The target is a bacterial SCP2 domain-containing protein.

Target sequence: MTGDCATHLKNLTGGAAMASRIREMMEAMPGAFLPEKAGSNKALIQLALTGDEGGNWVIDVADGQCQVREELVANPDVTVTMDGNDFVALYNNQMNPVSAFMSGKIKVSGNVGMVMQLLNWFDR

Starting minibinder sequence: DRIERIARSLLRVYERAAERGDPRAALMYDWFREAYERARKLGDEARAEVLEIFVEGLPPDLREEFEELYAAQ

Predicted starting complex, target first:
Amino acid sequence: MTGDCATHLKNLTGGAAMASRIREMMEAMPGAFLPEKAGSNKALIQLALTGDEGGNWVIDVADGQCQVREELVANPDVTVTMDGNDFVALYNNQMNPVSAFMSGKIKVSGNVGMVMQLLNWFDR
Amino acid sequence: DRIERIARSLLRVYERAAERGDPRAALMYDWFREAYERARKLGDEARAEVLEIFVEGLPPDLREEFEELYAAQ
């Protein structure tokens, strides 16, 4: 039987591990940034992650640099709203971005292509 | 060129869906066109990678239409 305590405990802690991965991933994004892929491009993305461990994050790419901050900005180029666990899967290439957009997992006010192009600027 | 045939079929699928009033399809048309244009400058492998992502991501009804449009060319 597959219902032993170890398996049960894994299921209970899965959500906390994913939330921990969200914050770890966001804080690590600047270090994964690939300036040569971004070139002279600029992007100010407001990321509104929903769910228990959601949060409002800004990804700011300009002048060959990337900053990630937990904040709300007044005039982002695009606002992306999605579940935080889904964003982790998307960033880690575990989710097809076209399918996610077409199925409504990604809500974008603005250019969805900009969001997906920005993700290609990171070693992920 | 089979890669270009796939690309034309994708553009046509998104175009027709947008004409039917699917607002996401209009965004998909623009997104695919821009992504594919960038990939063309990089070479055949980049073109194929973009096509794979977009074809794989087609919802069932649009995938069926894609296959019909591809076969008709």

All structures here are models, and every effect on binding is predicted from them rather than measured.

## Design 1

A colleague expects the binder mutation Phe32Leu to weaken binding relative to the starting design, our first reference. Is that so?

Prediction: Yes, binding weakens. Neither side chain at this helix 2 position steadily touches the target, but the neighboring Trp31 loses its packing against target Pro97 and Val98. Phe32 may support the interface from behind.

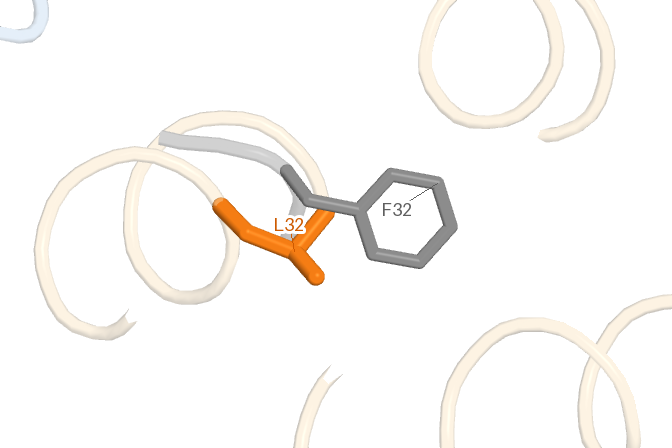
Phe32Leu, with the old side chain gray and the new one orange; target residues, blue in close-ups, are too distant to appear. The close-ups each come from a single predicted structure, whose polar contacts are dashed; some don't hold up in repeat predictions, and the text doesn't count them.

## Design 2

Does Phe54Leu hurt binding?

Prediction: Yes, severely. Phe54, in helix 3, rests against target Val98, and with leucine the model cannot place the binder reliably. Leucine is also hydrophobic, so the ring's size or flat shape probably matters.

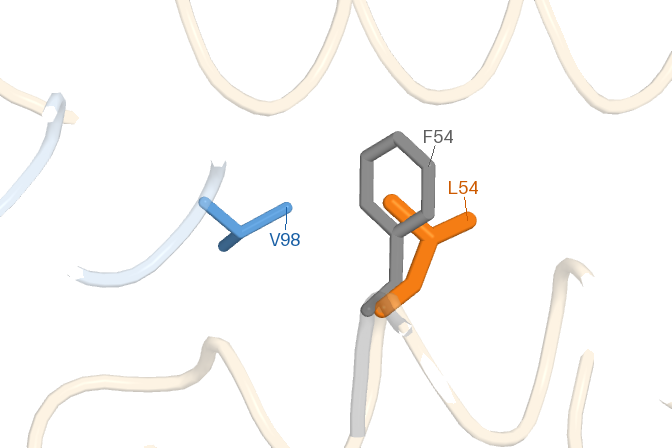
Phe54Leu, overlaid on the reference pose, beside target Val98.

## Design 3

Does Arg38His impair binding?

Prediction: Yes, greatly. Arg38 reaches from helix 2 to lie against target Gln117 and hydrogen-bond with it. Histidine, probably too short, makes no steady contact. Binder Arg24 also loses its packing against target Met102.

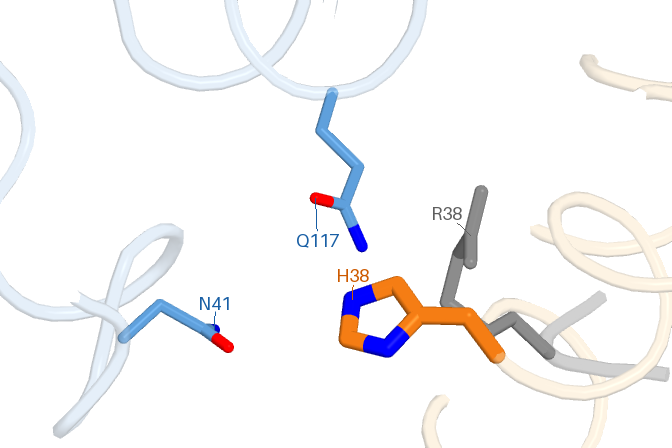
Arg38His with target Asn41 and Gln117.

## Design 4

Do Arg12Glu, Glu15Asp and Leu27Ala together loosen the binder's hold?

Prediction: No, the hold becomes firmer. Positions 12 and 15, in helix 1, have no steady target contact before or after. In helix 2, Ala27 meets target Phe101 just as leucine did, so a methyl group seems sufficient there. The contacts do not explain the gain, and no single mutation can be credited. This design becomes the reference.

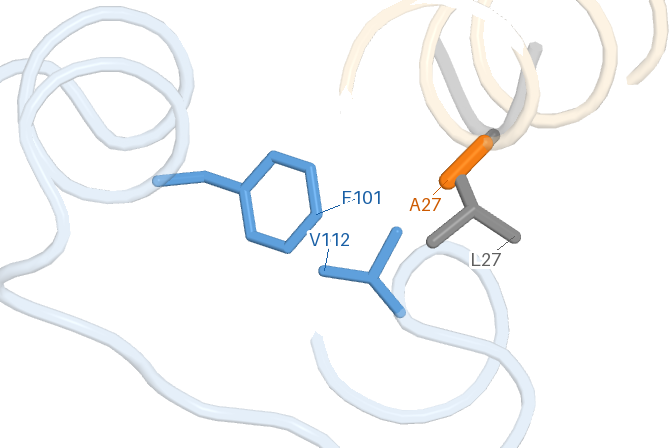
Leu27Ala with target Phe101 and Val112.

## Design 5

Is the combination of Arg24Lys, Phe54His and Leu62Arg favorable for binding?

Prediction: No, it is unfavorable. In helix 2, Lys24 retains arginine's packing against target Phe101 and Met102 but lacks its hydrogen bond to the Met102 backbone. His54 still meets target Val98, though with a more polar ring. In helix 4, Arg62 gives up leucine's faint contact with target Met102.

Binder Trp31 also loses target Val112, and binder Pro59 loses target Met102. Poorer hydrophobic packing is a plausible cause, but the mutations cannot be separated. The reference stays.

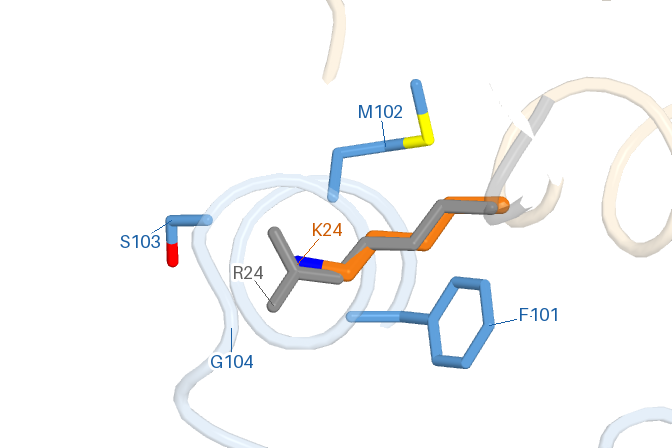
Arg24Lys with target Phe101, Met102, Ser103 and Gly104.

## Design 6

Is a colleague justified in thinking that Leu11Phe binds more poorly than the reference?

Prediction: Yes, it does. Position 11, in helix 1, makes no steady target contact with either residue. Binder Arg24 switches its hydrogen bond from the backbone of target Met102 to that of Phe101. The larger ring may disturb the binder's own packing, though the contacts leave the cause unclear.

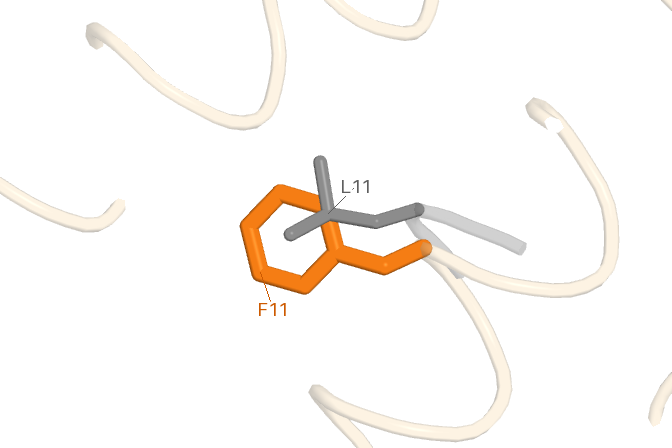
Leu11Phe, with no target residue near enough to draw.

## Design 7

Do Ala27Gly, Glu56Gly and Gly57Phe hurt binding?

Prediction: Yes, badly, and no dependable binding position emerges. In the reference, Ala27 contacts target Phe101. In helix 3, Glu56 grazes target Asn96, while Gly57 lies just against Asn96, Val98 and Ser99. A ring at 57 could crowd that surface, and the new glycines could destabilize their helices.

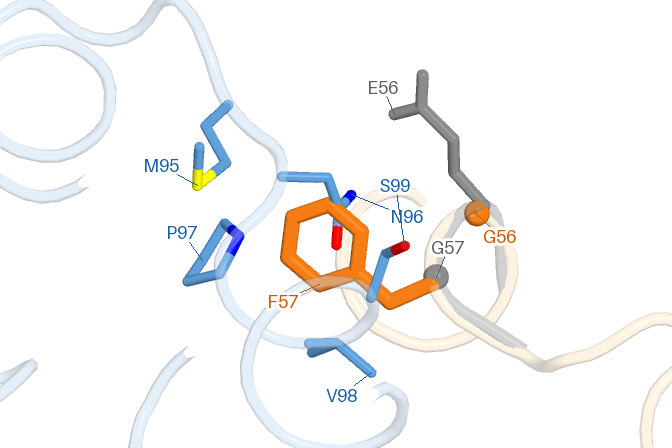
Gly57Phe and Glu56Gly, overlaid on the reference pose, with target Met95 through Ser99.

## Design 8

Do Met28Ile, Glu34Phe and Gly57Gln impair binding?

Prediction: Yes, sharply, leaving the binder's placement uncertain. In the reference, helix 2 sets Met28 against target Val98, Phe101 and Met102, while Glu34 only brushes target Asn111. Any of the mutations could be responsible, but this design again adds a side chain at 57, close to the target.

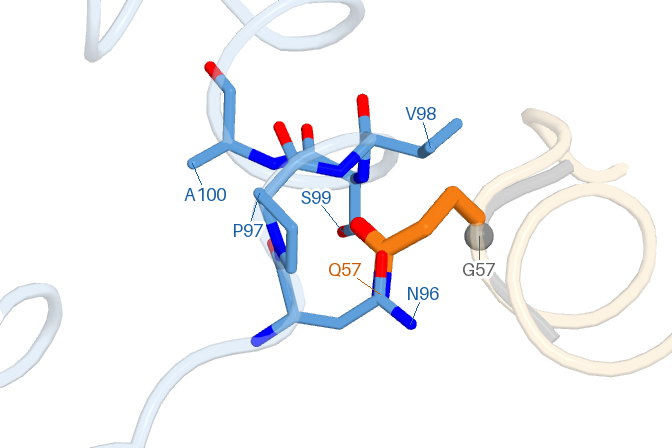
Gly57Gln, overlaid on the reference pose, with target Asn96 through Ala100.

## Design 9

Do Glu34Arg, Ile53Met and Gly57Thr reduce the binder's hold?

Prediction: Yes, by a wide margin, with no reliable model of the complex. In the reference, Ile53 of helix 3 packs against target Pro97 and hydrogen-bonds through its backbone to target Asn96. Methionine may fit differently, and position 34 reverses its charge near target Asn111. Even threonine may be too large at 57, although this design does not isolate it.

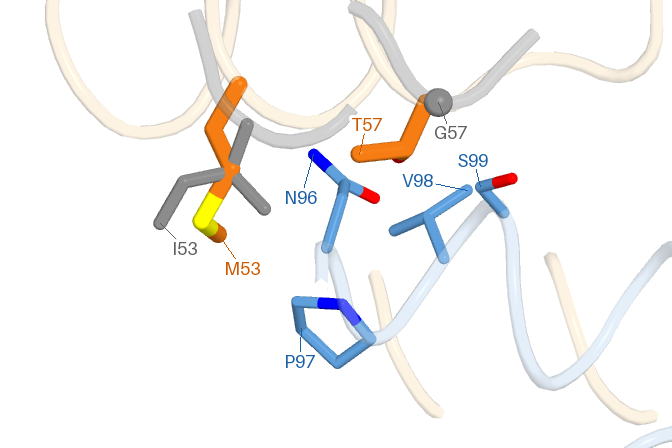
Ile53Met and Gly57Thr, overlaid on the reference pose, with target Asn96 through Ser99.

## Design 10

Are Ala27Gln, Ile53Leu and Ala71Pro favorable together?

Prediction: No, they are strongly unfavorable. The binder shifts on the target. Gln27 meets target Val112 instead of Phe101. Leu53 keeps the backbone hydrogen bond to target Asn96 but packs against Asn96 and Val98 instead of Pro97, and binder Trp31 loses target Gly113.

Position 71 stays clear of the target, though proline could disrupt the end of helix 4. Altered shapes at 27 and 53 may drive the shift, but their separate effects are unknown.

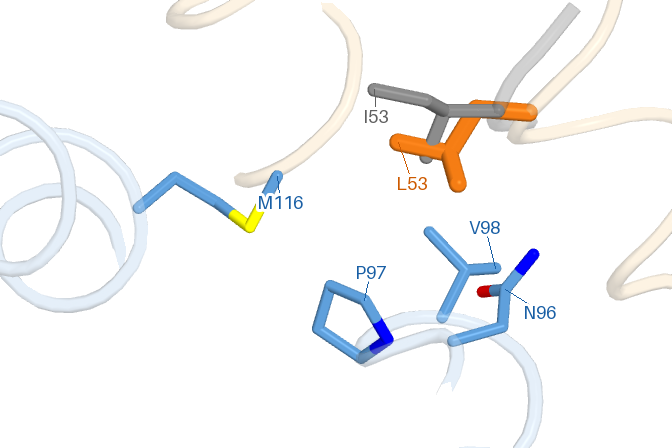
Ile53Leu with target Asn96, Pro97, Val98 and Met116.

## Design 11

A colleague suspects that Met28Val weakens binding. Does it?

Prediction: No, binding strengthens. Valine keeps methionine's contacts with target Phe101 and Met102 and gives up the one with Val98. A compact, less flexible hydrophobic side chain may fit this patch more easily, even though it touches less of it. This design becomes the reference, carrying the mutations of design 4 with it.

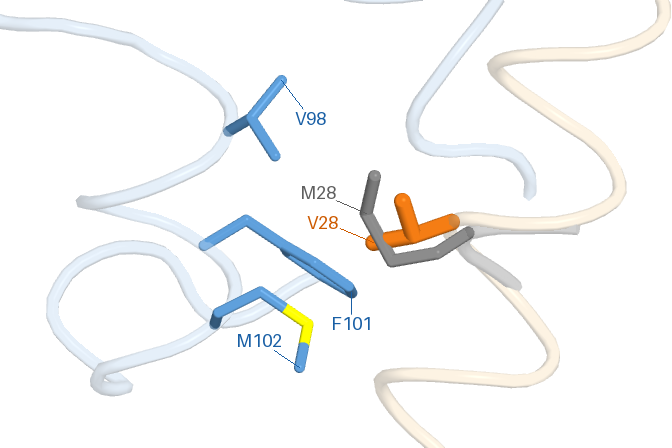
Met28Val with target Val98, Phe101 and Met102.

## Design 12

Do Val28Trp, Trp31Ile and Glu34Ser hurt binding?

Prediction: Yes, heavily, and the model finds no convincing arrangement. In the reference, Trp31 spans target Pro97, Val98, Val112, Gly113 and Met116, with Val28 alongside on Phe101 and Met102. Moving the large ring one helical turn probably crowds one site while underfilling the other. Ser34 replaces a marginal contact with target Asn111, and its effect is unknown.

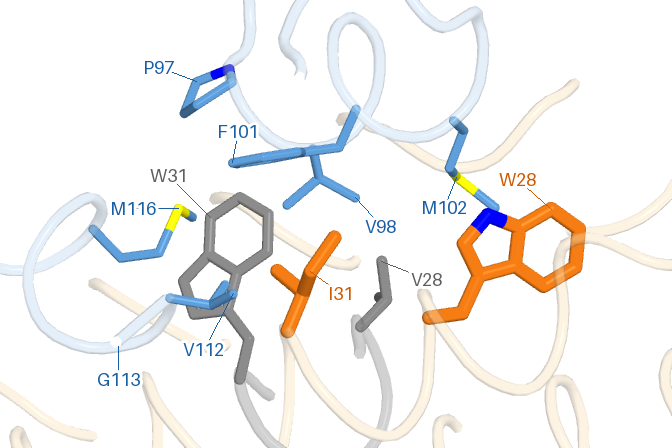
Trp31Ile and Val28Trp with target Pro97, Val98, Phe101, Met102, Val112, Gly113 and Met116.

## Design 13

Does Trp31Ile alone impair binding?

Prediction: Yes, greatly. Isoleucine keeps target Val112 and picks up Phe101, but loses Pro97, Val98, Gly113 and Met116. This largely nonpolar surface appears to need the breadth of tryptophan's rings. The mutation is thus costly even without its companions from design 12.

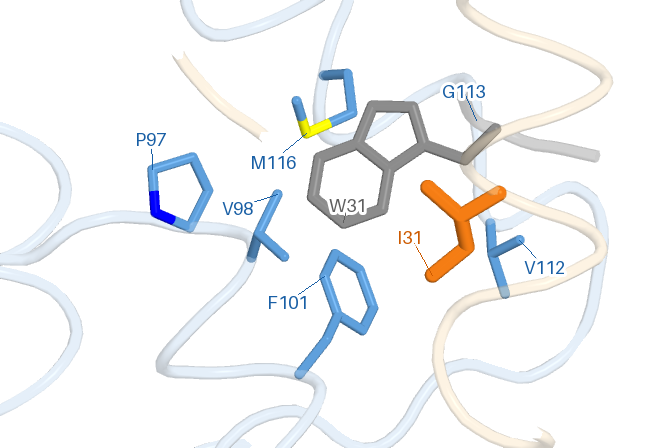
Trp31Ile with target Pro97, Val98, Phe101, Val112, Gly113 and Met116.

## Design 14

Do Glu56Gln, Gly57Leu and Leu62Phe loosen the binder's hold?

Prediction: Yes, drastically, with no trustworthy placement on the target. In the current reference, Glu56 hydrogen-bonds to target Asn96, and Leu62 lightly touches target Met102. Glutamine can still form hydrogen bonds, so added bulk at 57 or 62 seems the likelier problem.

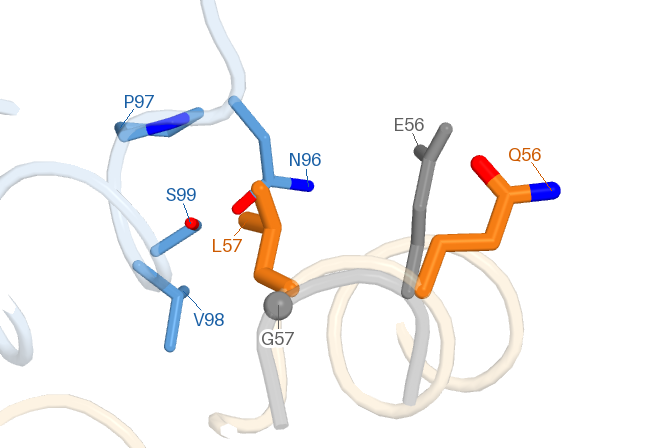
Gly57Leu and Glu56Gln, overlaid on the reference pose, with target Asn96 through Ser99.

## Design 15

Is the combination of Asp22Trp, Glu34Phe and Gly57Lys favorable?

Prediction: No, it is highly unfavorable, and the binding position is again unresolved. Asp22, in a loop, only skims target Met102, as Glu34 does target Asn111. Large rings could interfere at either position. Still, every replacement of Gly57, whether aromatic, aliphatic, polar or charged, accompanies this same outcome, which suggests a lack of room there.

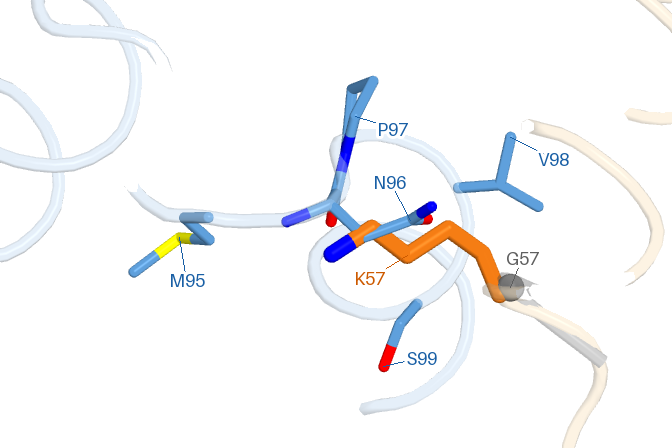
Gly57Lys, overlaid on the reference pose, with target Met95 through Ser99.

## Design 16

Is a colleague justified in expecting poorer binding from Glu56Asp?

Prediction: No, binding is comparable. The shorter aspartate keeps the negative charge but trades the hydrogen bond to target Asn96 for a glancing contact. That bond apparently contributes little. The reference keeps Glu56.

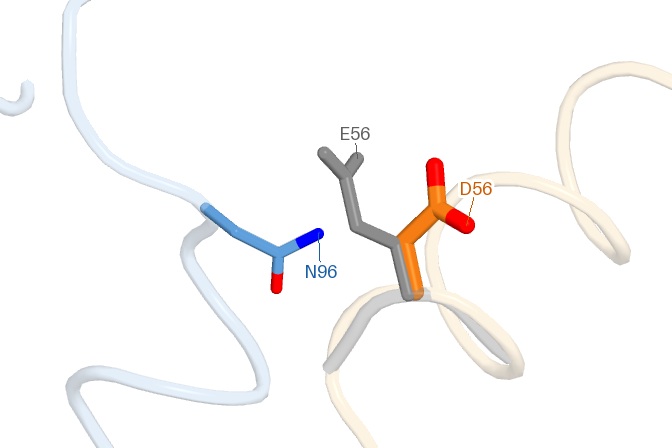
Glu56Asp beside target Asn96.

## Design 17

Do Tyr14Phe, Asp22His and Glu34Gly hurt binding?

Prediction: No, binding is essentially unchanged. Phe14, in helix 1, loses tyrosine's faint contact with target Val98, and Gly34 loses glutamate's with target Asn111. His22 now packs against target Met102. Target Phe101 gains packing from binder Trp31 and a hydrogen bond from binder Arg24 to its backbone, while binder Arg38 loses its hydrogen bond to target Gln117.

Gains and losses may cancel, or that bond may be only part of what Arg38 provides. These mutations are not carried forward.

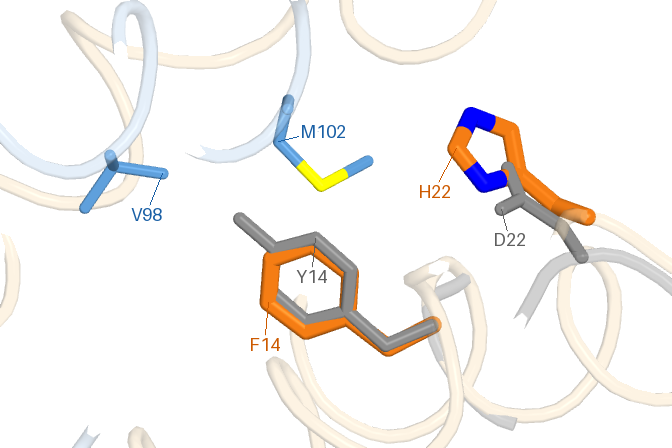
Asp22His and Tyr14Phe with target Val98 and Met102.

## Design 18

Does Glu56Leu impair binding?

Prediction: No, binding is left about intact. Leucine's side chain cannot hydrogen-bond and only grazes target Asn96, while binder Tyr14 gains packing against target Met102. Position 56 appears to need neither charge nor polarity. The reference stays.

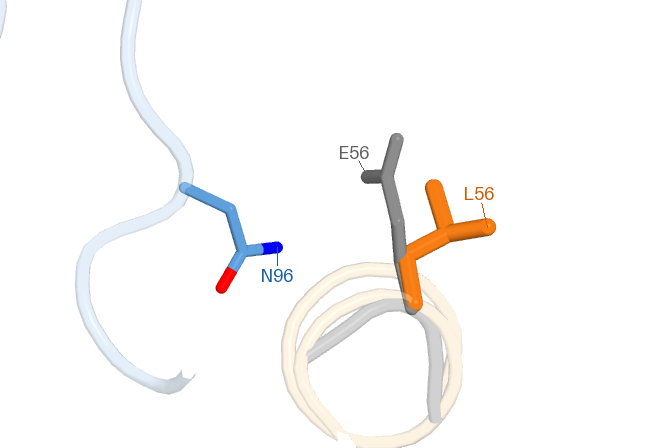
Glu56Leu beside target Asn96.

## Design 19

Does Glu56Arg reduce the binder's hold?

Prediction: No, the hold is much the same. Arginine reverses the charge and leaves only a light contact with target Asn96 in place of the hydrogen bond. Together with aspartate and leucine, it suggests a tolerant position at the rim of the interface. Glu56 is retained.

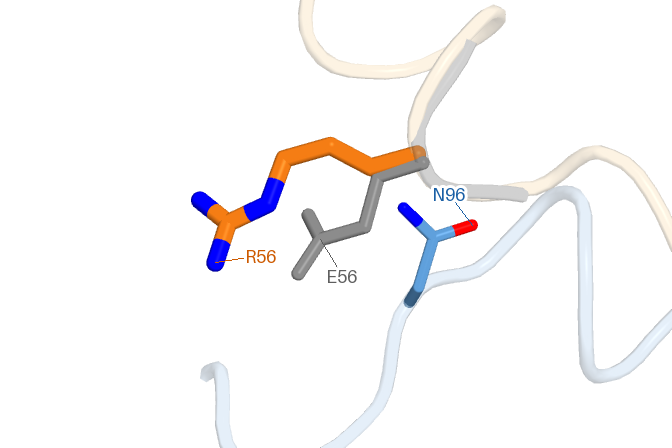
Glu56Arg beside target Asn96.

## What the predictions favor

The best binder overall is design 11, which carries Arg12Glu, Glu15Asp, Leu27Ala and Met28Val. It is predicted to bind far better than the starting design, and its interface is modeled with confidence.

Final sequence: DRIERIARSLLEVYDRAAERGDPRAAAVYDWFREAYERARKLGDEARAEVLEIFVEGLPPDLREEFEELYAAQ

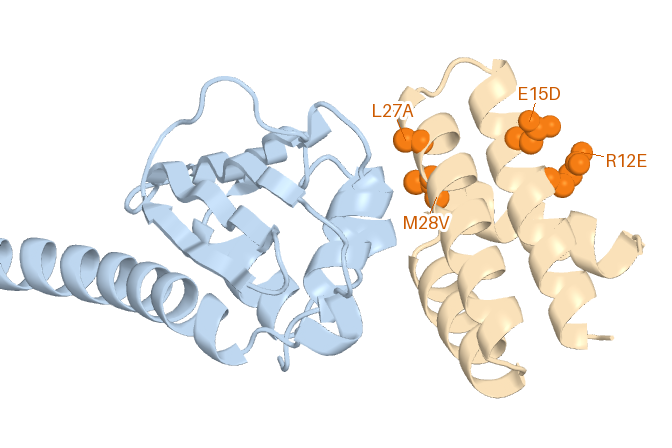
The final complex, with the target pale blue, the binder pale orange and side chains that differ from the start shown as orange spheres.

The predictions favor close shape matching to a mostly hydrophobic, helical surface of the target. Binder position 31 needs a broad ring, tryptophan, across target Pro97, Val98, Val112, Gly113 and Met116, and position 54 favors phenylalanine against target Val98. Target Phe101 and Met102 suit compact nonpolar partners: valine at 28 and, on evidence from combined mutations only, alanine at 27. Binder Arg24 covers the same pair, and the loop residue Pro59 adds contact with Met102.

Around this center, the models favor the long Arg38 reaching target Gln117. They also support keeping Ile53 against target Pro97, with its backbone bonded to target Asn96, though it is never changed alone. Position 56 accepts acidic, basic or hydrophobic side chains.

The changes to avoid are smaller side chains at 31, 38 or 54, and probably any side chain at Gly57, although that position too is only changed in combination. Phe32 and Leu11 are also best kept, since replacing either lowers predicted binding even though neither steadily touches the target.